Biochemist: The target is a cysteine peptidase family C39 domain-containing protein from Traorella, possibly just one domain of it.

Target: MNCGIEVLKRLNELIDTDLTKVICRCEKKLGEKGLCMSDLFEELNLVLPCQAVSSLHLIKKTPYIAFIGFDHHGHYVLVEDVQKKVRVYDPAKGFLKMTKFHFYMIWSKKAIVFML

Starting antibody Fv, numbered sequentially along the heavy (H:) and light (L:) chains: VH: QVQLQESGPGLVKPSETLSLTCTVSGGSVSDGDYAWGWIRQPPGKGLEWIGSIDYKLVTNYNPSLKSRVTISVDTSKNQFSLKMNSMTAADTAVYYCARQDDDKGGDDPDSDSFLADYWGQGTLVTVSS VL: QSALTQPPSVSGAPGQRVAISCTGSSANIGAGSDVHWYQQLPRTAPKLLIYGNSNRPSGVPDRFSGSQSGTSASLVITGLQPEDEADYFCQSFDTINIRLVFGTGTKVTVL

The predicted pose of the binder on its target:
């Protein structure tokens, strides 16, 4: 299971359904450590206007892709909604709700936001 | 009503480890809506956040103190604790425990609301020179 | 140490209006982090006074109000009372360093 690919599949369900080519091209770019964020961003940006951000104040809308964890233990999740709790699709754990405090502590300051 | 009470020694020798405990009543340290924090105030000075721990036991420490600080939870006693190594005279302060709520403010889902809504009475810790 | 900047003291006569500024940066207040205010009466623990920039907890008089604009926030006390003599601290969240940040504190003196 590759978390970047699974996040793209989930995003494809939530927005326009035309990410199939992005998914295919990202599958061809998988390395030993999975999908690097620069490849993910570049392939998404060909089809869907997006921006890589590193600060919370630049994130205005859901859904967005976030990288959680640090060093070599991180993976991609899809943040689907933010209200009182942060609602996250984690390919490894399924659908989660967590406090903003918890999310901000595990967030690696890497996200891809969309101009929808 | 949630109440918090600090307990521990009021006097610590230089270079030794401070160990404080906060007992929570009227609520649970395992409550998924809250984090639990330690804040200190040197006599006549301002407030300094030491660190916090959440219901998933994820910790966040003030970078200036991080190398010396450990915060933990004992769910069986409904307590959370602070250990701070290598105490010096500069660490003499009133130490408070607090409950932290990260989403108390109204209708704005994008606001970051890391407030301390309940505080203990505080305990003075003096580091003898 | 990084802290939100507050004036060291303000004063006013009973019935007057005083304002306490809280100045941060693009990392905290300017990044959209909420500002909270605490009142610390002499020899007591701090108590939450204002949260989420402008909301009053139950039991806080409406003569206390808060606001936020840009990288700064303000606490206003109207109809100043002798019991308002205390230290006041603002607090926000640093979104870059992922830490809580307190203001330097303001002593309010009632003349």

Structural biologist: All structures and binding effects here come from computation rather than measurement.

Biochemist: In CDR-H3, H:Asp102 lies against the target's Thr99 and Lys100 and hydrogen-bonds to the backbone of Lys100 and Phe101. Would glutamate in its place tighten or loosen the grip?

Structural biologist: Tighten it, by prediction, so this becomes the working design. Glutamate keeps those contacts, and H:Asp112 gains a salt bridge to the target's Lys100, though a few contacts elsewhere go. The extra methylene may let the loop settle more comfortably.

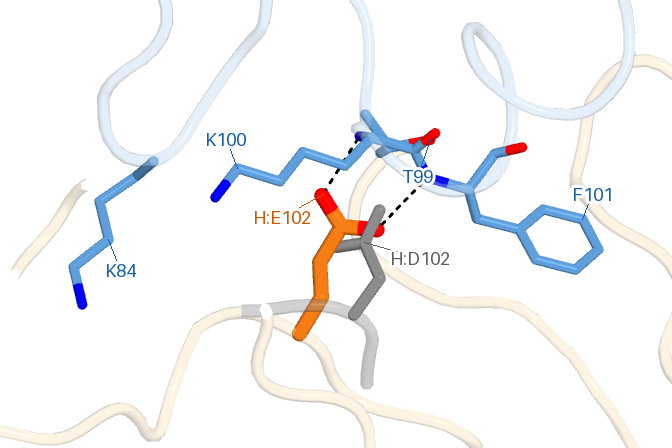
Glutamate (orange) in place of H:Asp102 (gray), with the target's Thr99, Lys100 and Phe101 (blue). Only one of the repeated predictions is pictured each time, with dashes for its possible hydrogen bonds; the text goes by what most predictions agree on, which may be fewer bonds.

Biochemist: H:Val58 in CDR-H2 touches the target's His102 and Met105. Does isoleucine there lose or gain affinity?

Structural biologist: Neither, as modelled, so valine stays. Isoleucine meets the same residues, and its added carbon seems to contribute little.

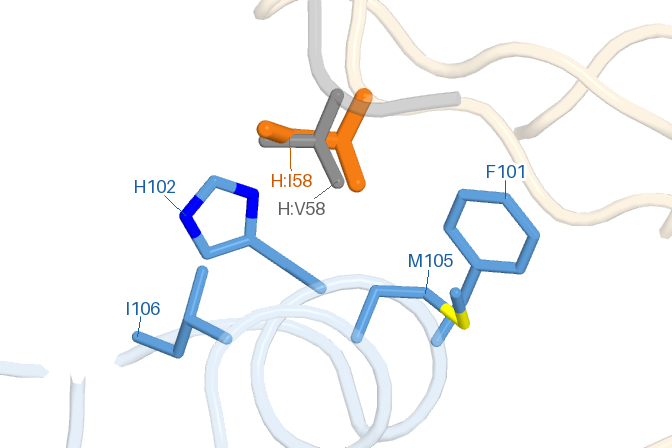
Isoleucine in place of H:Val58, near the target's His102 and Met105.

Biochemist: Nearby, H:Asn60 rests on the target's Phe101 and Met105. How does glutamine there alter recognition?

Structural biologist: Predicted recognition improves greatly, and the change is kept. Glutamine touches only Met105, while H:Asp54 shifts from the target's Phe101 to His102 and Met105, and H:Tyr55 reaches Thr99. Any benefit may come from this resettling of CDR-H2.

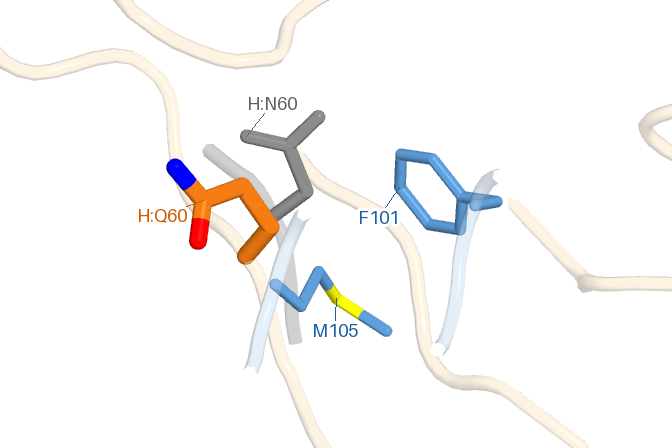
Glutamine in place of H:Asn60, beside the target's Phe101 and Met105.

Biochemist: L:Ile98 in CDR-L3 contacts the target's Phe101 and Tyr104. Would valine tighten or loosen the grip?

Structural biologist: Loosen it sharply, the prediction says, so isoleucine stays. Valine trades Phe101 for Met105, H:Gln100 also leaves Phe101, and the H:Asp112 salt bridge disappears. In this setting, the shorter side chain probably leaves the ring poorly covered.

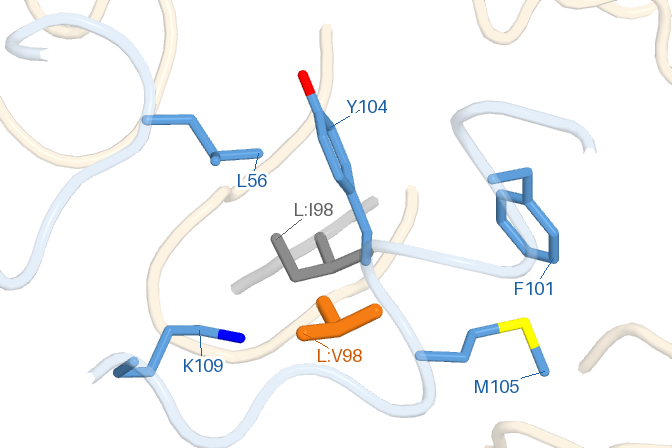
Valine in place of L:Ile98, with the target's Phe101, Tyr104 and Met105.

Biochemist: H:Tyr55 in CDR-H2 leans on the target's Thr99. Does phenylalanine lose or gain affinity?

Structural biologist: It loses a great deal of predicted affinity and is set aside. No reliable binding arrangement emerges. Only a hydroxyl is removed, which suggests a polar role that the contact with Thr99 doesn't explain.

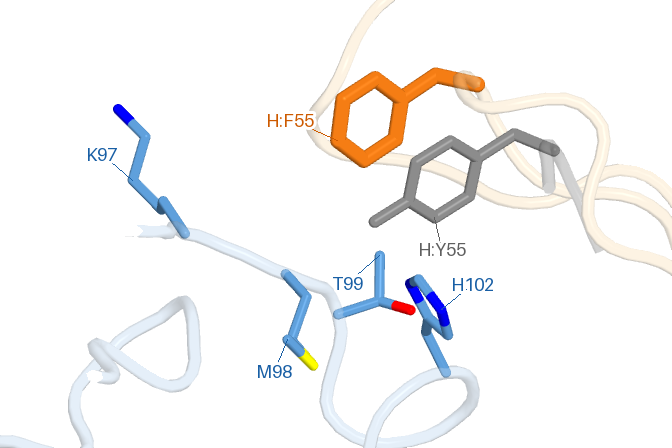
Phenylalanine in place of H:Tyr55, near the target's Lys97, Met98 and Thr99.

Biochemist: H:Ala35 in CDR-H1 sits against the target's Phe101. How does serine alter recognition?

Structural biologist: Recognition worsens in the model, so alanine stays. Serine only grazes the ring, and H:Ser52, H:Gln100 and L:Ile98 lose touch with it. With these neighbours, a hydroxyl may disturb the nonpolar packing.

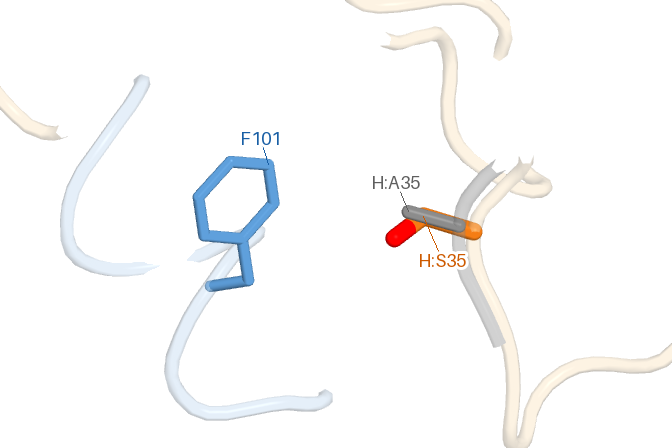
Serine in place of H:Ala35, beside the target's Phe101.

Biochemist: H:Glu102 holds the target's Thr99 and Lys100 and the backbone of Phe101. Would returning to aspartate tighten or loosen the grip?

Structural biologist: The computed grip is much looser, so glutamate remains. Aspartate makes the same direct contacts, but H:Asp112 loses its salt bridge to the target's Lys100. Both directions of this swap suggest that length matters to the surrounding loop.

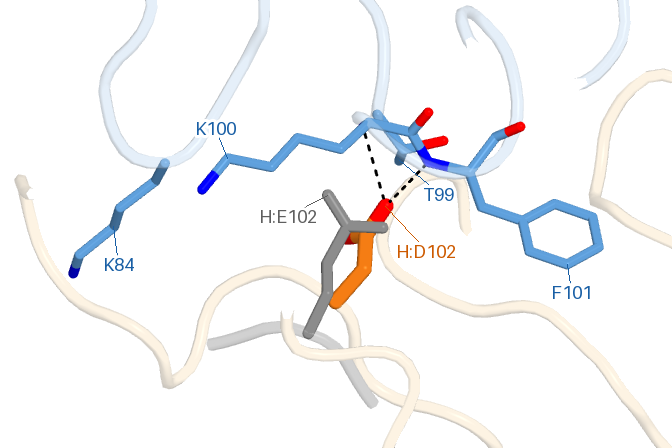
Aspartate in place of H:Glu102, with the target's Thr99, Lys100 and Phe101.

Biochemist: The next candidate combines serine in place of H:Ala35, asparagine in place of H:Lys56 and valine in place of L:Ile98. The alanine touches the target's Phe101, the lysine His102, and the isoleucine Phe101 and Tyr104. Is affinity lost or gained?

Structural biologist: It gains predicted affinity, and all three enter the working design. H:Ser35 has no stable contact, H:Asn56 hydrogen-bonds to the backbone of the target's Lys97, and L:Val98 covers Phe101, Tyr104 and Met105. Framework residue H:Trp49 reaches Phe101, and H:Asp54 switches its hydrogen bond from His102 to Thr99, while H:Asp33 loses its salt bridge to Lys85. Serine and valine each do harm alone, so the combination may seat the target differently. Asparagine isn't tested alone and can't take the credit.

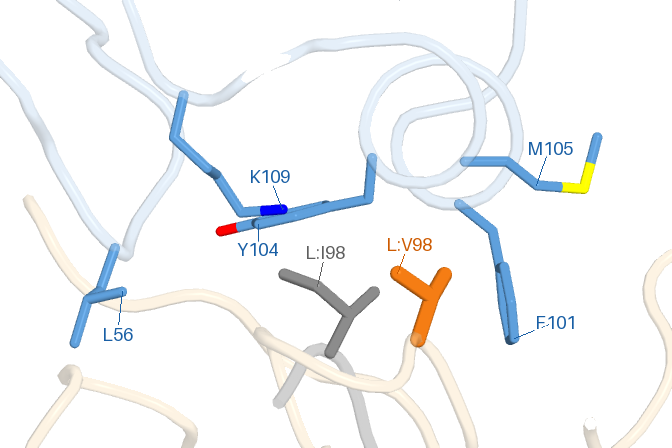
Valine in place of L:Ile98, with the target's Phe101, Tyr104 and Met105.

Biochemist: L:Phe93 in CDR-L3 meets the target's Phe101 and Tyr104. How does histidine alter recognition?

Structural biologist: Predicted recognition is far worse, with no dependable placement on the target, so phenylalanine stays. A smaller, polar ring probably suits this aromatic cluster poorly.

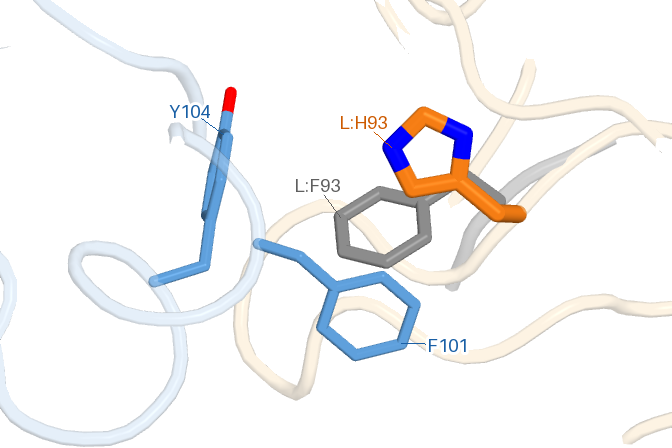
Histidine in place of L:Phe93, overlaid on the earlier design's pose, with the target's Phe101 and Tyr104.

Biochemist: H:Phe114 in CDR-H3 presses against the target's Lys100, Phe101 and Tyr104. Would glutamine tighten or loosen the grip?

Structural biologist: It is expected to loosen it severely and is dropped. The model finds no convincing complex. A flexible amide presumably can't replace a broad nonpolar face against two rings and a lysine's hydrocarbon stem.

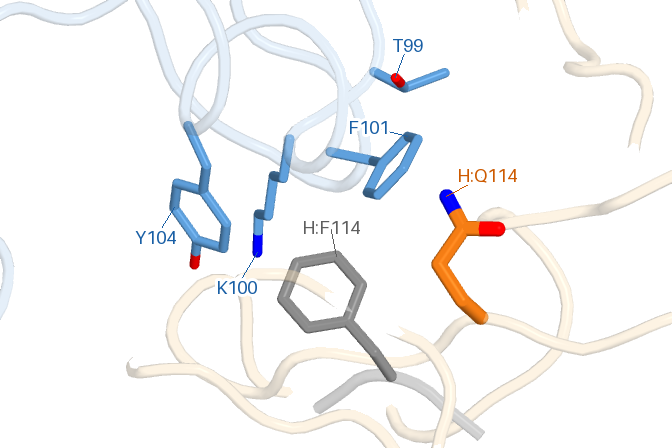
Glutamine in place of H:Phe114, near the target's Lys100, Phe101 and Tyr104.

Biochemist: In the same loop, H:Asp110 just brushes the target's His57, Leu58 and Lys60. Does histidine lose or gain affinity?

Structural biologist: It loses affinity in the prediction, so aspartate stays. Histidine nestles among the target's Leu56, Tyr64, Val82, Val86 and Phe103, hydrogen-bonding to Tyr64. But H:Pro109, H:Ser111 and H:Asp112 all release the target's Lys60, which pairs with H:Asp108 instead. The new contacts apparently don't repay that rearrangement.

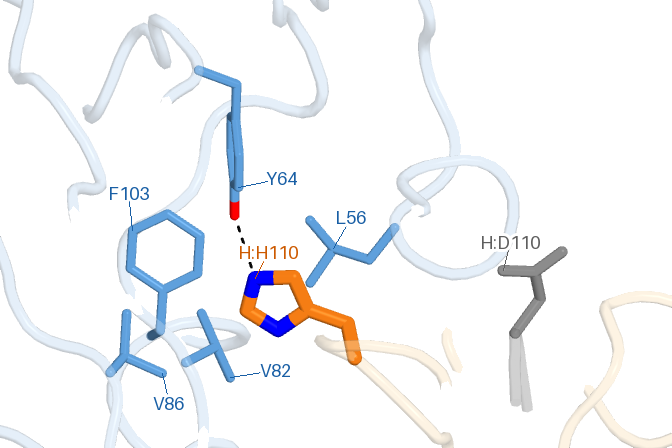
Histidine in place of H:Asp110, with the old binder overlaid on the new pose and the target's Leu56, Tyr64, Val82, Val86 and Phe103.

Biochemist: H:Gln60 now touches the target's Phe101 and Met105. How does restoring asparagine alter recognition?

Structural biologist: Computed recognition is about unchanged, and glutamine is retained. Asparagine reaches both residues, though L:Leu100 slips off Phe101. Glutamine's earlier advantage seems to depend on its surroundings.

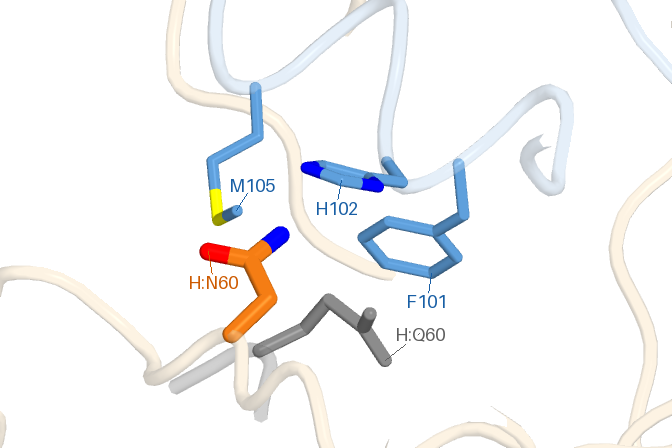
Asparagine in place of H:Gln60, beside the target's Phe101 and Met105.

Biochemist: H:Ser111 in CDR-H3 hydrogen-bonds through its backbone to the target's Lys60. Would aspartate tighten or loosen the grip?

Structural biologist: Neither, the model suggests, so serine stays. The bond survives, probably because it doesn't use the side chain, and H:Asp110 adds a similar one without evident benefit.

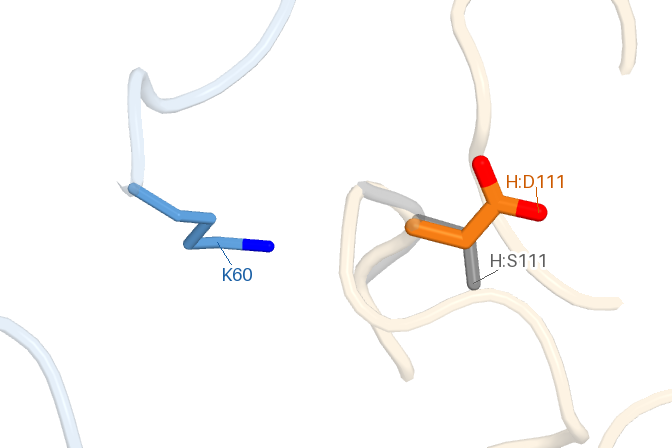
Aspartate in place of H:Ser111, with the target's Lys60.

Biochemist: H:Val58 now contacts only the target's His102. Does histidine there lose or gain affinity?

Structural biologist: No real gain or loss is predicted, and valine remains. Histidine hydrogen-bonds to His102 and touches both it and Met105. As with isoleucine, the position looks tolerant, and the new bond may merely replace one to water.

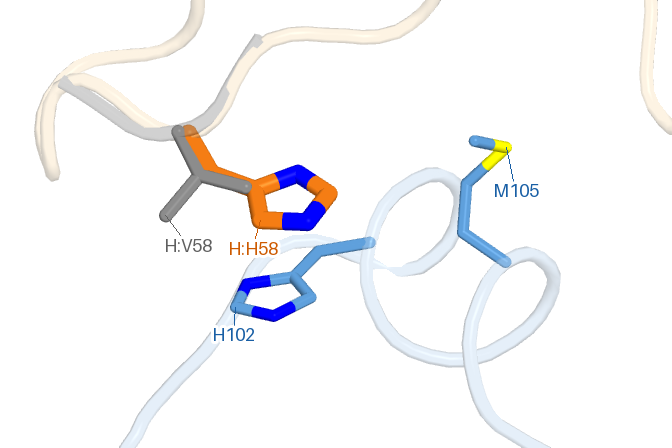
Histidine in place of H:Val58, near the target's His102 and Met105.

Biochemist: Take asparagine in place of H:Asp103, serine in place of H:Asp112 and leucine in place of H:Phe114. H:Asp103 touches the target's Lys84, H:Asp112 forms a salt bridge with Lys60 and a hydrogen bond with Tyr104, and H:Phe114 meets Lys100, Phe101 and Tyr104. How does recognition change?

Structural biologist: It worsens drastically in the prediction, and none is kept. No trustworthy complex appears. Removing two negative charges near lysines, along with an aromatic ring, could explain it, but the blame can't be divided.

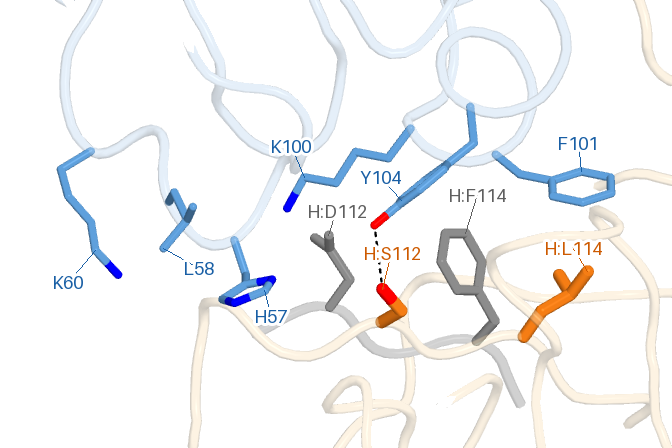
Serine in place of H:Asp112 and leucine in place of H:Phe114, with the target's Lys60, Lys100, Phe101 and Tyr104.

Biochemist: L:Ile96 in CDR-L3 touches the target's Leu56. Would leucine tighten or loosen the grip?

Structural biologist: Likely neither, by computation, so isoleucine stays. Leucine makes no lasting contact, which suggests that this packing matters little.

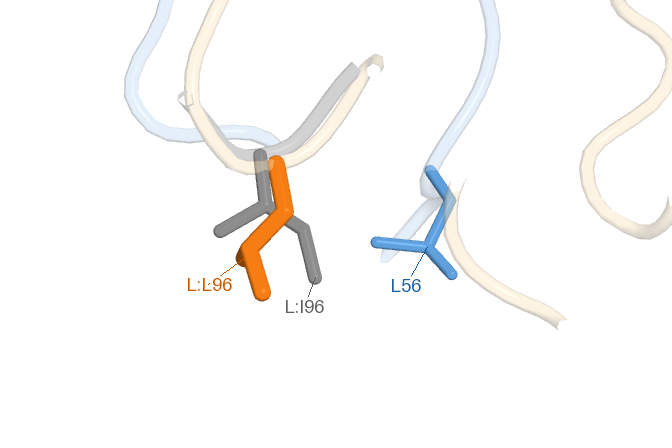
Leucine in place of L:Ile96, near the target's Leu56.

Biochemist: Which design comes out best overall?

Structural biologist: The one carrying H:Ser35, H:Asn56, H:Gln60, H:Glu102 and L:Val98. It is predicted to bind far better than the start, with a confidently modelled interface.

Its sequence: VH: QVQLQESGPGLVKPSETLSLTCTVSGGSVSDGDYSWGWIRQPPGKGLEWIGSIDYNLVTQYNPSLKSRVTISVDTSKNQFSLKMNSMTAADTAVYYCARQDEDKGGDDPDSDSFLADYWGQGTLVTVSS VL: QSALTQPPSVSGAPGQRVAISCTGSSANIGAGSDVHWYQQLPRTAPKLLIYGNSNRPSGVPDRFSGSQSGTSASLVITGLQPEDEADYFCQSFDTINVRLVFGTGTKVTVL

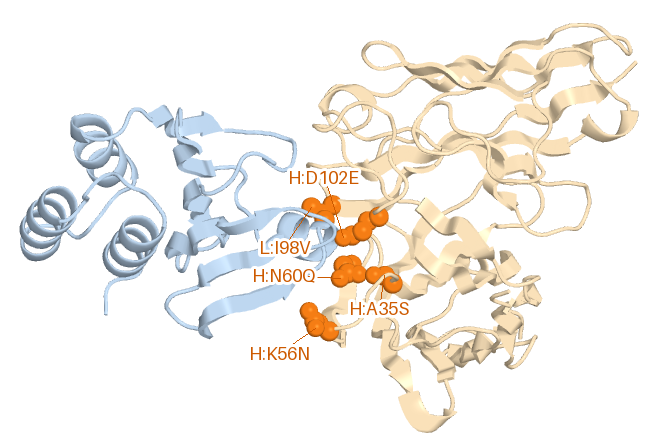
The whole final complex, with the target pale blue, the binder pale orange and the side chains that differ from the start as orange spheres.

Biochemist: What does this target want from a binder?

Structural biologist: The predictions favor nonpolar cover for the target's helical Phe101 and Tyr104, especially from the aromatic rings of L:Phe93 and H:Phe114. They favor the reach of H:Glu102 toward the backbone of the target's Lys100 and Phe101, and the hydroxyl-bearing H:Tyr55, which in the final design hydrogen-bonds to the backbone of the target's Lys97. H:Gln60 helps in one setting and is about neutral in another, while H:Ser35 and L:Val98 are favored only in combination with H:Asn56. Positions H:58, H:111 and L:96 tolerate the changes tried.

The predictions argue against polar replacements for the two phenylalanines, shortening H:Glu102, or stripping CDR-H3 of acidic and aromatic groups together. They also discourage extra contacts that come at the cost of that loop's existing hold on the target's Lys60.